A tryptophan sat on a helix of our target, the BolA-like protein from Selaginella moellendorffii, with a tyrosine and several lysines for neighbors. Let's follow what happened as a nanobody facing that patch was changed, one substitution at a time.

Here is the target: MASWSPSSVRCSPLPPKRLRHPVASVMERKIREKLGADNVVVKDAYGDGEYLSISVVASVFQGKSKIDRQKMVYKAVWDEVKYQEHVIEQIRMETPEEASGLEQTHL

And here is the starting nanobody: QVQLVETGGGLVQPGGSLRLSCTASGFTLSKYQVTWYRQAPGKQRELVAVIITSIGFENYTDSVRGRFTISRDNTKNMVYLQMNSLKPEDTAVYYCNVRKNDSWGQGTQVTVSS

A model of the two together, with the target as the first chain:
Amino acid sequence: MASWSPSSVRCSPLPPKRLRHPVASVMERKIREKLGADNVVVKDAYGDGEYLSISVVASVFQGKSKIDRQKMVYKAVWDEVKYQEHVIEQIRMETPEEASGLEQTHL
Amino acid sequence: QVQLVETGGGLVQPGGSLRLSCTASGFTLSKYQVTWYRQAPGKQRELVAVIITSIGFENYTDSVRGRFTISRDNTKNMVYLQMNSLKPEDTAVYYCNVRKNDSWGQGTQVTVSS
């Protein structure tokens, strides 16, 4: 789901964006396809695709450092980020086991 | 305010090698994505290689993959482009740049000629 749900009624007087910028969906698809990810969410902070946050759950991260996981994500979305028109400002990269354990720990 | 200086160009025969250097004044390259571009006469400037210096991610345009290697030396505040197996089609002015500046330096000329 985007940060603005398609089924939700908007009350904000700010720009009338009901859908996030198309680049977010492109990045979600590429990450899912190239990494075999179980879950991918790309959030578009301002609706123009400039600043993005990414959350990825994928078993391929098992045994990989945070830096190696970052390289894997950057490689997957290379075409969208190489000229820095789209900036990844936050990134969360977990295995399915880590995502389960984090959920139990923080509740 | 931000100035980048390219060095290491020259005349070389096909199959030869050159190592280009990029240095910055006024800031530390280790915090940035550094990109090498090139521009041949009558052509648009094109991306050649990228390094995200903080994590060491590198990537290349297809025409140079396997022949060029981008690298960094954070202790010297430098980024390098090692160019091997040079071809006449690599002849261009080479520029390094970071995202946030519209200013381009003079670049360094690479000429590959038999």
């Amino acid at each position: 789901m985007a940060s603005w749900s398609p089924s939700s009624v908007r009350c904000s007087p700010l720009p009338p964006k009901r859908l996030r910028h198309p680049v977010a969906s492109v990045m979600e698809r590429k990450i899912r396809e190239k990494l075999g990810a179980d879950n991918v969410v790309v959030k578009d902070a301002y609706g123009d695709g400039e600043y993005l946050s990414i959350s990825v759950v994928a078993s391929v991260f098992q045994g990989k450092s945070k830096i190696d996981r970052q390289k894997m994500v950057y490689k997957a979305v290379w075409d969208e980020v190489k000229y820095q028109e789209h900036v990844i400002e936050q990134i969360r990269m977990e295995t399915p086991e880590e995502a389960s354990g984090l959920e139990q720990t923080h509740l | 305010q931000v100035q980048l200086v390219e060095t290491g160009g020259g005349l070389v025969q096909p199959g030869g090698s050159l190592r280009l250097s990029c240095t910055a004044s006024g800031f530390t390259l280790s915090k940035y994505q550094v990109t090498w571009y090139r521009q041949a006469p009558g052509k648009q400037r094109e991306l050649v290689a990228v390094i995200i210096t903080s994590i060491g991610f590198e990537n290349y345009t297809d025409s140079v993959r396997g022949r060029f290697t981008i690298s960094r030396d954070n202790t010297k505040n430098m980024v390098y482009l090692q160019m091997n197996s040079l071809k006449p089609e690599d002849t261009a002015v080479y520029y390094c740049n970071v995202r946030k500046n519209d200013s381009w330096g003079q670049g360094t000329q690479v000429t590959v000629s038999s």

Every structure and outcome you'll hear about was computed, not measured at the bench. Numbering runs sequentially along each chain, with no antibody scheme.

At the start, the binder's CDR2 loop lay along the target's helix from Ile67 to Trp78. The binder's Gln33, in CDR1, and Leu47, in the framework, met the target's loop from Lys82 to Gln84. This was our initial working design.

## Design 1: Gln33Trp

The predicted outcome of Gln33Trp was a gain in binding. Glutamine had hydrogen-bonded to the backbone of the target's Lys82 and rested against Gln84. Tryptophan gave up that bond, kept Gln84 and reached Tyr74 and Val81, so its broad ring probably repaid the loss by burying nonpolar surface. This became the working design.

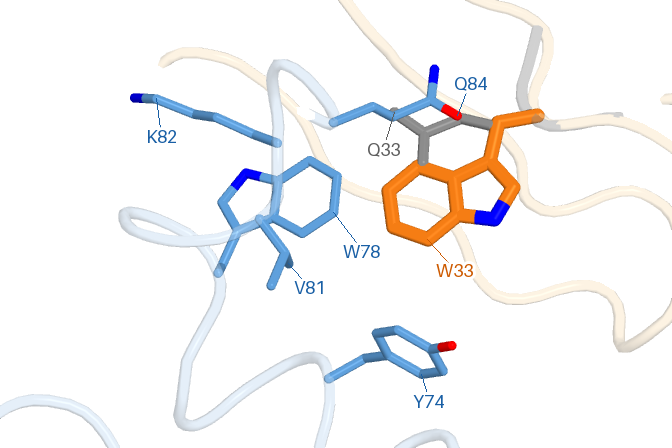
Gln33Trp, with the old side chain in gray, the new in orange, and the target's Tyr74, Trp78, Val81, Lys82 and Gln84 in blue. In every panel, a dashed line is a polar contact in that particular model; the discussion ignores those that don't recur across predictions.

## Design 2: Trp33Arg

With Trp33Arg present, the binder's hold was expected to loosen sharply. Arginine could not be placed reliably, so we can only guess that a flexible, charged chain was a poor partner for the target's Tyr74 and Val81. Tryptophan stayed.

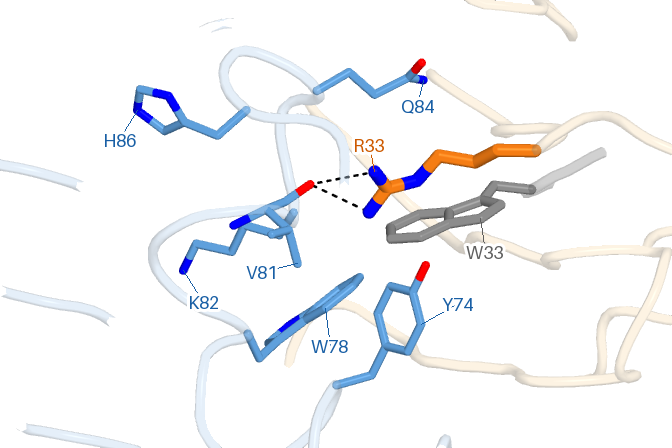
Trp33Arg beside the target's Tyr74, Val81, Gln84 and His86.

## Design 3: Trp33Ile

When Trp33Ile was applied, predicted binding weakened greatly. Isoleucine kept the target's Gln84 but lost Tyr74 and Val81. Being hydrophobic was apparently not enough without the reach, and it was dropped.

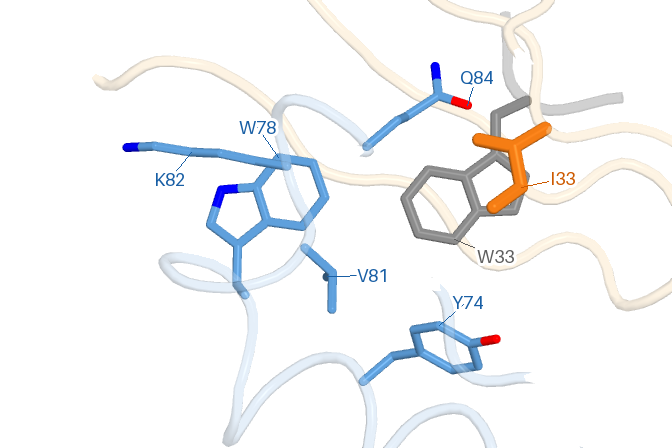
Trp33Ile with the target's Tyr74, Val81 and Gln84.

## Design 4: Asn59Thr

When the binder took on Asn59Thr, in CDR2, the computed result was a large loss of binding. Both side chains leaned on the target's Trp78, while over in CDR3 the binder's Arg99 stopped packing against the target's Gln84. The local contacts didn't explain so large a drop. Asparagine stayed.

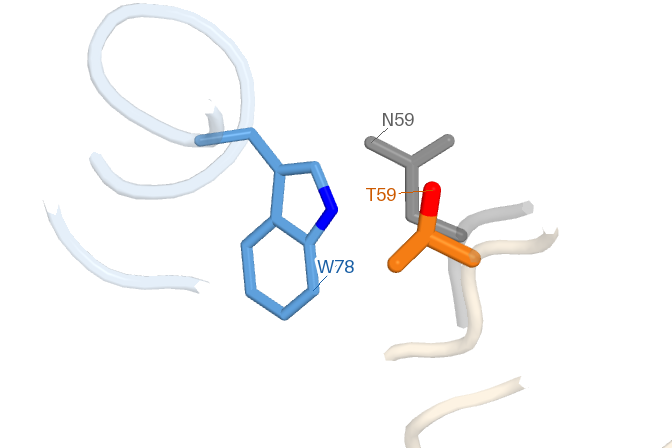
Asn59Thr next to the target's Trp78.

## Design 5: Phe57Leu

So here was the deal with the Phe57Leu variant: it was predicted to bind far worse. This CDR2 phenylalanine had spanned the target's Lys71, Tyr74, Lys75 and Trp78. Leucine met only the lysines, suggesting that contact with the aromatic residues mattered. It was set aside.

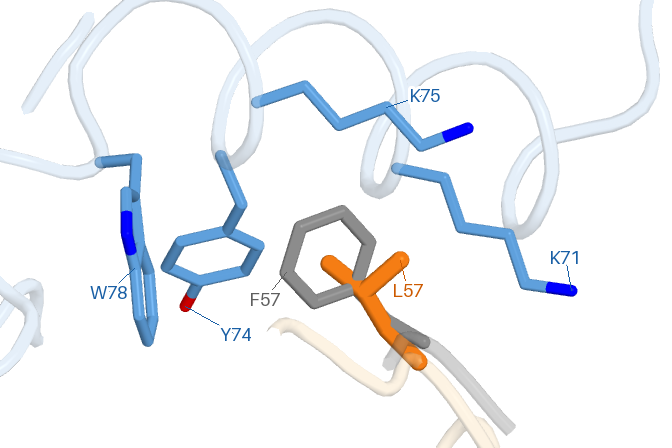
Phe57Leu facing the target's Lys71, Tyr74, Lys75 and Trp78.

## Design 6: Trp33Ser

When Trp33Ser was modeled, the complex was strongly destabilized. Little serine lost the target's Tyr74 and Val81 and only grazed Gln84, and the binder's Ile55 came away from the target's Ile67. The binder's Thr35 and Lys100 gained hydrogen bonds to the target's Gln84 and Tyr51, respectively, and its Arg99 met the target's Val87. Those gains seemingly couldn't replace the ring, so we kept it.

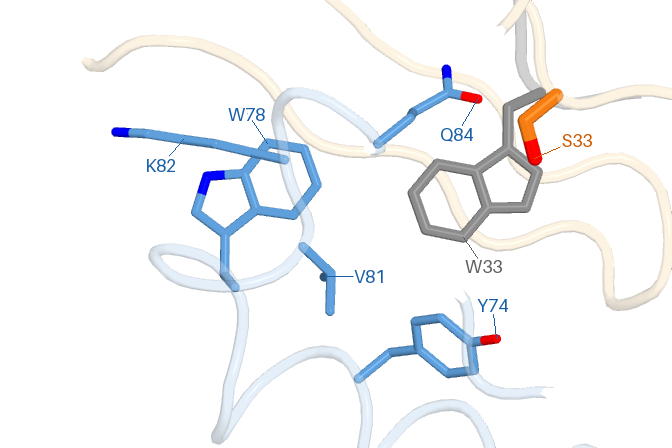
Trp33Ser near the target's Tyr74, Val81 and Gln84.

## Design 7: Ile55Tyr

The computed outcome of Ile55Tyr was a steep loss of binding. This CDR2 isoleucine had nestled against the target's Ile67, Gln70 and Tyr74, with a backbone hydrogen bond to Lys71. Tyrosine may have been the wrong shape for that spot, though its position was too uncertain to tell. Isoleucine remained.

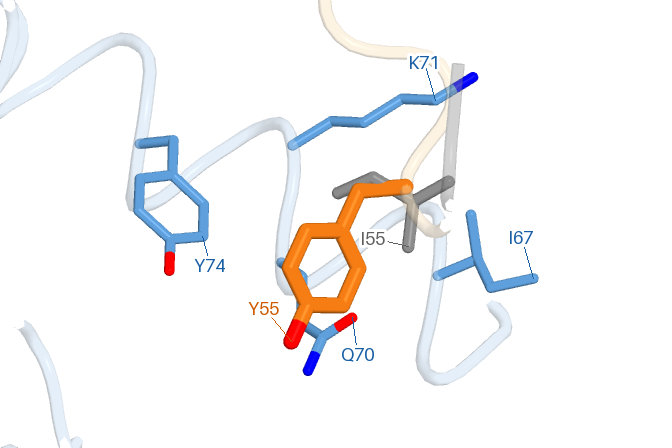
Ile55Tyr among the target's Ile67, Gln70, Lys71 and Tyr74.

## Design 8: Trp33Leu

With Trp33Leu in place, the binder's predicted grip loosened greatly. Like isoleucine, leucine touched the target's Gln84 and missed Tyr74 and Val81. Moving the branch point apparently did nothing for reach, and the working design stood.

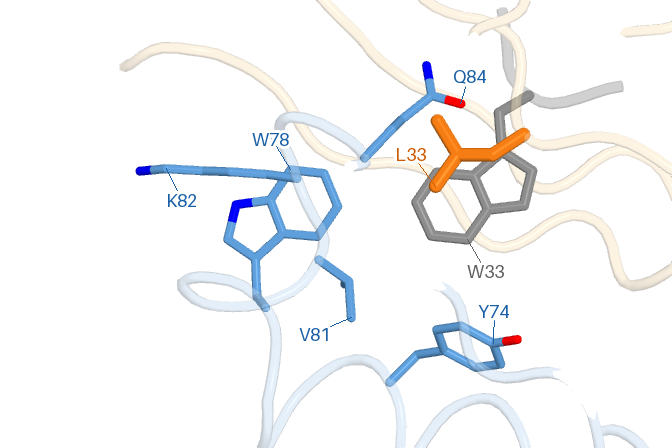
Trp33Leu alongside the target's Tyr74, Val81 and Gln84.

## Design 9: Phe57Met

Once Phe57Met was applied, binding was expected to weaken substantially. Methionine held on to the target's Lys71, Tyr74 and Lys75 but missed Trp78, as leucine had. That pointed to a need for a flat ring that could reach the tryptophan, and phenylalanine stayed.

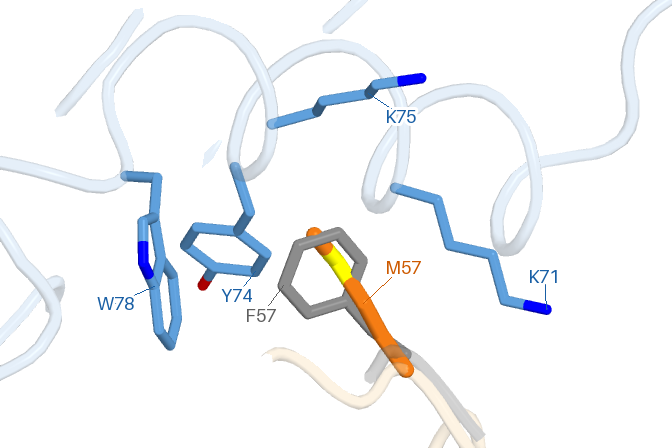
Phe57Met with the target's Lys71, Tyr74, Lys75 and Trp78.

## Design 10: Trp33Tyr

Had the binder taken on Trp33Tyr, the predicted result would have been a large loss of binding. Tyrosine preserved contact with the target's Tyr74 and Gln84, but Val81 slipped away. Even an aromatic residue seemed to need tryptophan's full breadth here, so we moved on without it.

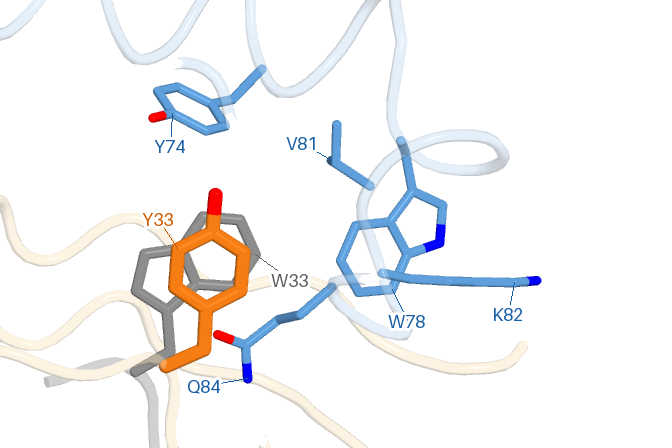
Trp33Tyr facing the target's Tyr74, Val81 and Gln84.

## Design 11: Ile52Thr

Here was the story with Ile52Thr: its computed binding was far worse. This CDR2 isoleucine had pressed against the target's Tyr74, and no dependable placement emerged for threonine. Perhaps a smaller, more polar side chain covered that ring poorly. We kept isoleucine.

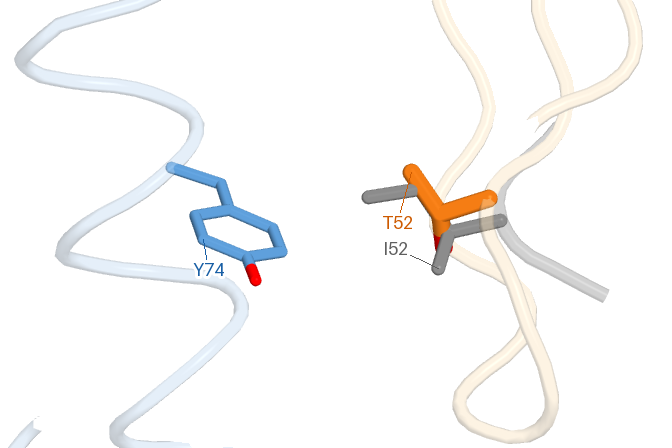
Ile52Thr beside the target's Tyr74.

## Design 12: Val50Phe

When Val50Phe was modeled, the complex was much less stable. Like valine, this CDR2 phenylalanine touched the target's Trp78. It also reached the target's Gln84, which gained a hydrogen bond from the binder's Thr35. Added contacts couldn't explain a loss, though crowding was one possibility. Valine stayed.

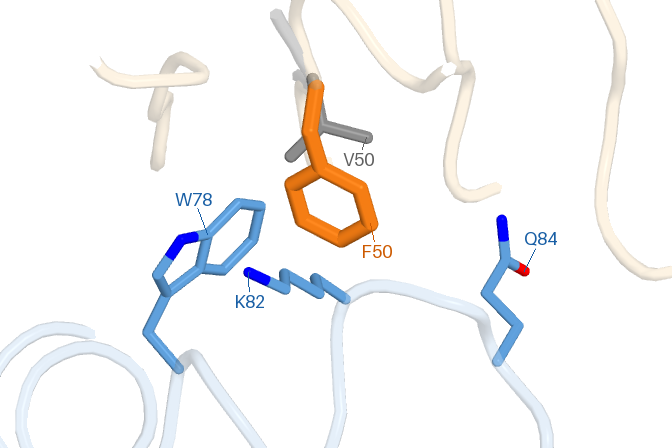
Val50Phe near the target's Trp78, Lys82 and Gln84.

## Design 13: Phe57Lys

The predicted outcome of Phe57Lys was a severe loss of binding. The variant's geometry was uncertain, but it removed the ring beside the target's Tyr74 and Trp78, and its positive charge may have been repelled by Lys71 and Lys75. It was discarded.

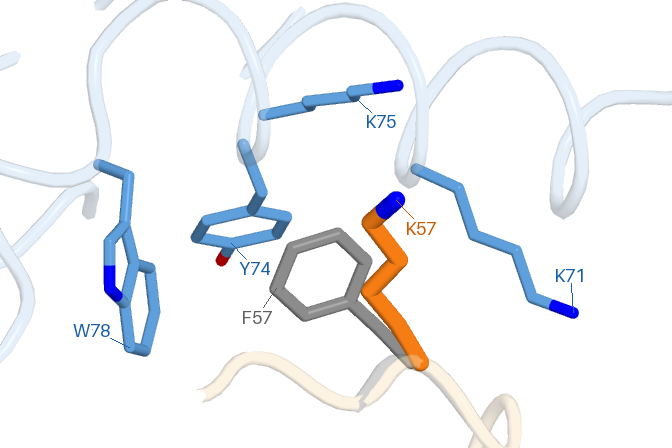
Phe57Lys laid onto the earlier design's pose, with the target's Lys71, Tyr74, Lys75 and Trp78.

## Design 14: Trp33Glu

With Trp33Glu present, the binder's hold was expected to slacken badly. Glutamate merely brushed the target's Tyr74, Val81 and Gln84. The binder's Tyr37 met the target's Tyr83, its Thr35 hydrogen-bonded to the target's Gln84, and its Arg99 traded packing there for a backbone hydrogen bond. Again, gains elsewhere apparently couldn't compensate, and tryptophan stayed.

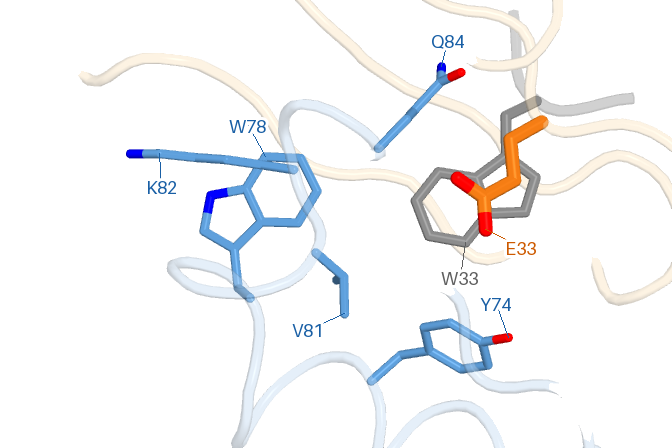
Trp33Glu with the target's Tyr74, Val81 and Gln84.

## Design 15: Arg99Lys

When Arg99Lys was applied, predicted binding strengthened. This CDR3 arginine had formed a salt bridge with the target's Glu50 and a hydrogen bond to the backbone of Gln84, while also resting against Gln84. Lysine kept only that packing, so the contacts didn't account for the gain. It joined Trp33 in the working design.

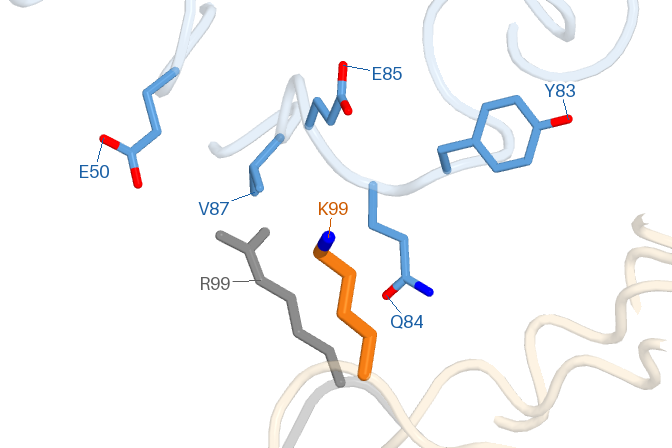
Arg99Lys among the target's Glu50, Tyr83, Gln84, Glu85 and Val87.

## Design 16: Ile55Thr

Had the binder adopted Ile55Thr, the computed result would have been a major loss of binding. In the updated working design, isoleucine sat against the target's Gln70 and Tyr74. Threonine lost Tyr74 and only skimmed Ile67, Gln70 and Lys71. Together with the tyrosine result, that suggested a preference for a medium-sized nonpolar residue, and isoleucine stayed.

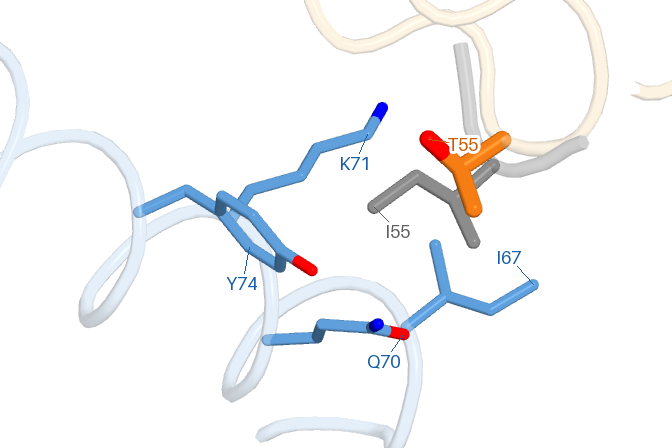
Ile55Thr beside the target's Ile67, Gln70, Lys71 and Tyr74.

## Design 17: Phe57Tyr

So here was the deal with Phe57Tyr: it was predicted to bind about the same. Tyrosine kept the target's Lys71, Tyr74, Lys75 and Trp78, and the binder's Trp33 also came to touch Trp78. The ring seemed to be what counted, with the hydroxyl simply tolerated. The working design kept phenylalanine.

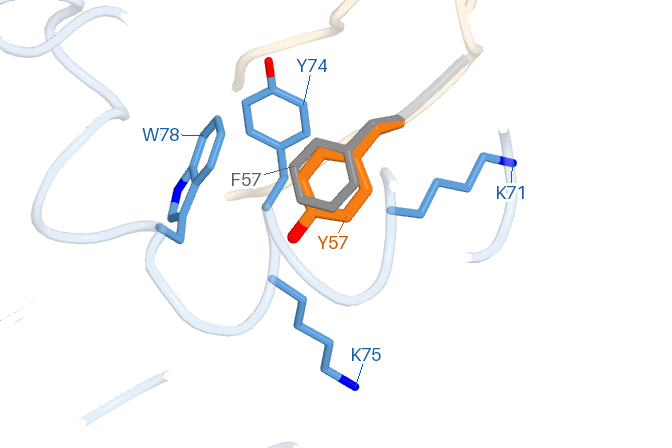
Phe57Tyr facing the target's Lys71, Tyr74, Lys75 and Trp78.

## What this target wanted

The best design overall was Gln33Trp/Arg99Lys, with a confidently modeled interface and far better predicted binding than the start.

Here is its sequence: QVQLVETGGGLVQPGGSLRLSCTASGFTLSKYWVTWYRQAPGKQRELVAVIITSIGFENYTDSVRGRFTISRDNTKNMVYLQMNSLKPEDTAVYYCNVKKNDSWGQGTQVTVSS

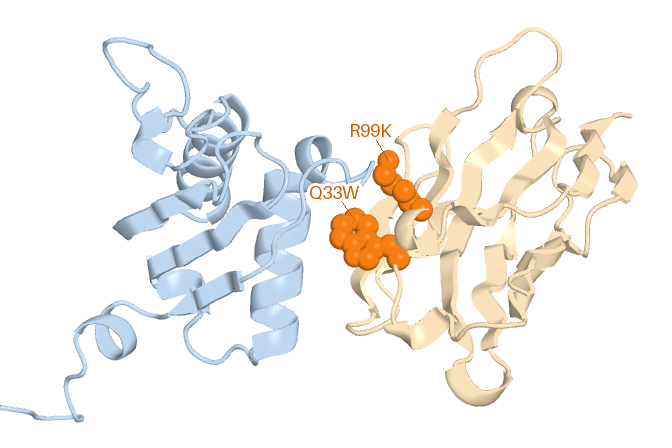
The whole final complex, with the target in pale blue, the binder in pale orange and the Gln33Trp/Arg99Lys side chains as orange spheres.

So what should you take home? The predictions favored a close-fitting nonpolar cover over the target's Tyr74 and Trp78. At binder position 33, that meant tryptophan, bridging the target's Tyr74, Val81 and Gln84. At position 57, it meant phenylalanine or tyrosine, spanning the helix's lysines and aromatic rings.

Around those, the predictions favored isoleucines at binder positions 52 and 55 against the target's Tyr74, and the binder's compact Val50 and Asn59 beside the target's Trp78. Lysine was preferred to arginine at position 99, for reasons that remained unclear. The binder's Leu47 met the target's Lys82 and Tyr83 but was never varied.

The predictions argued against smaller or charged residues at 33 and 57, extra bulk at 50 and 55, and threonine at 52, 55 and 59. They also argued against giving up well-fitted aromatic packing for hydrogen bonds elsewhere.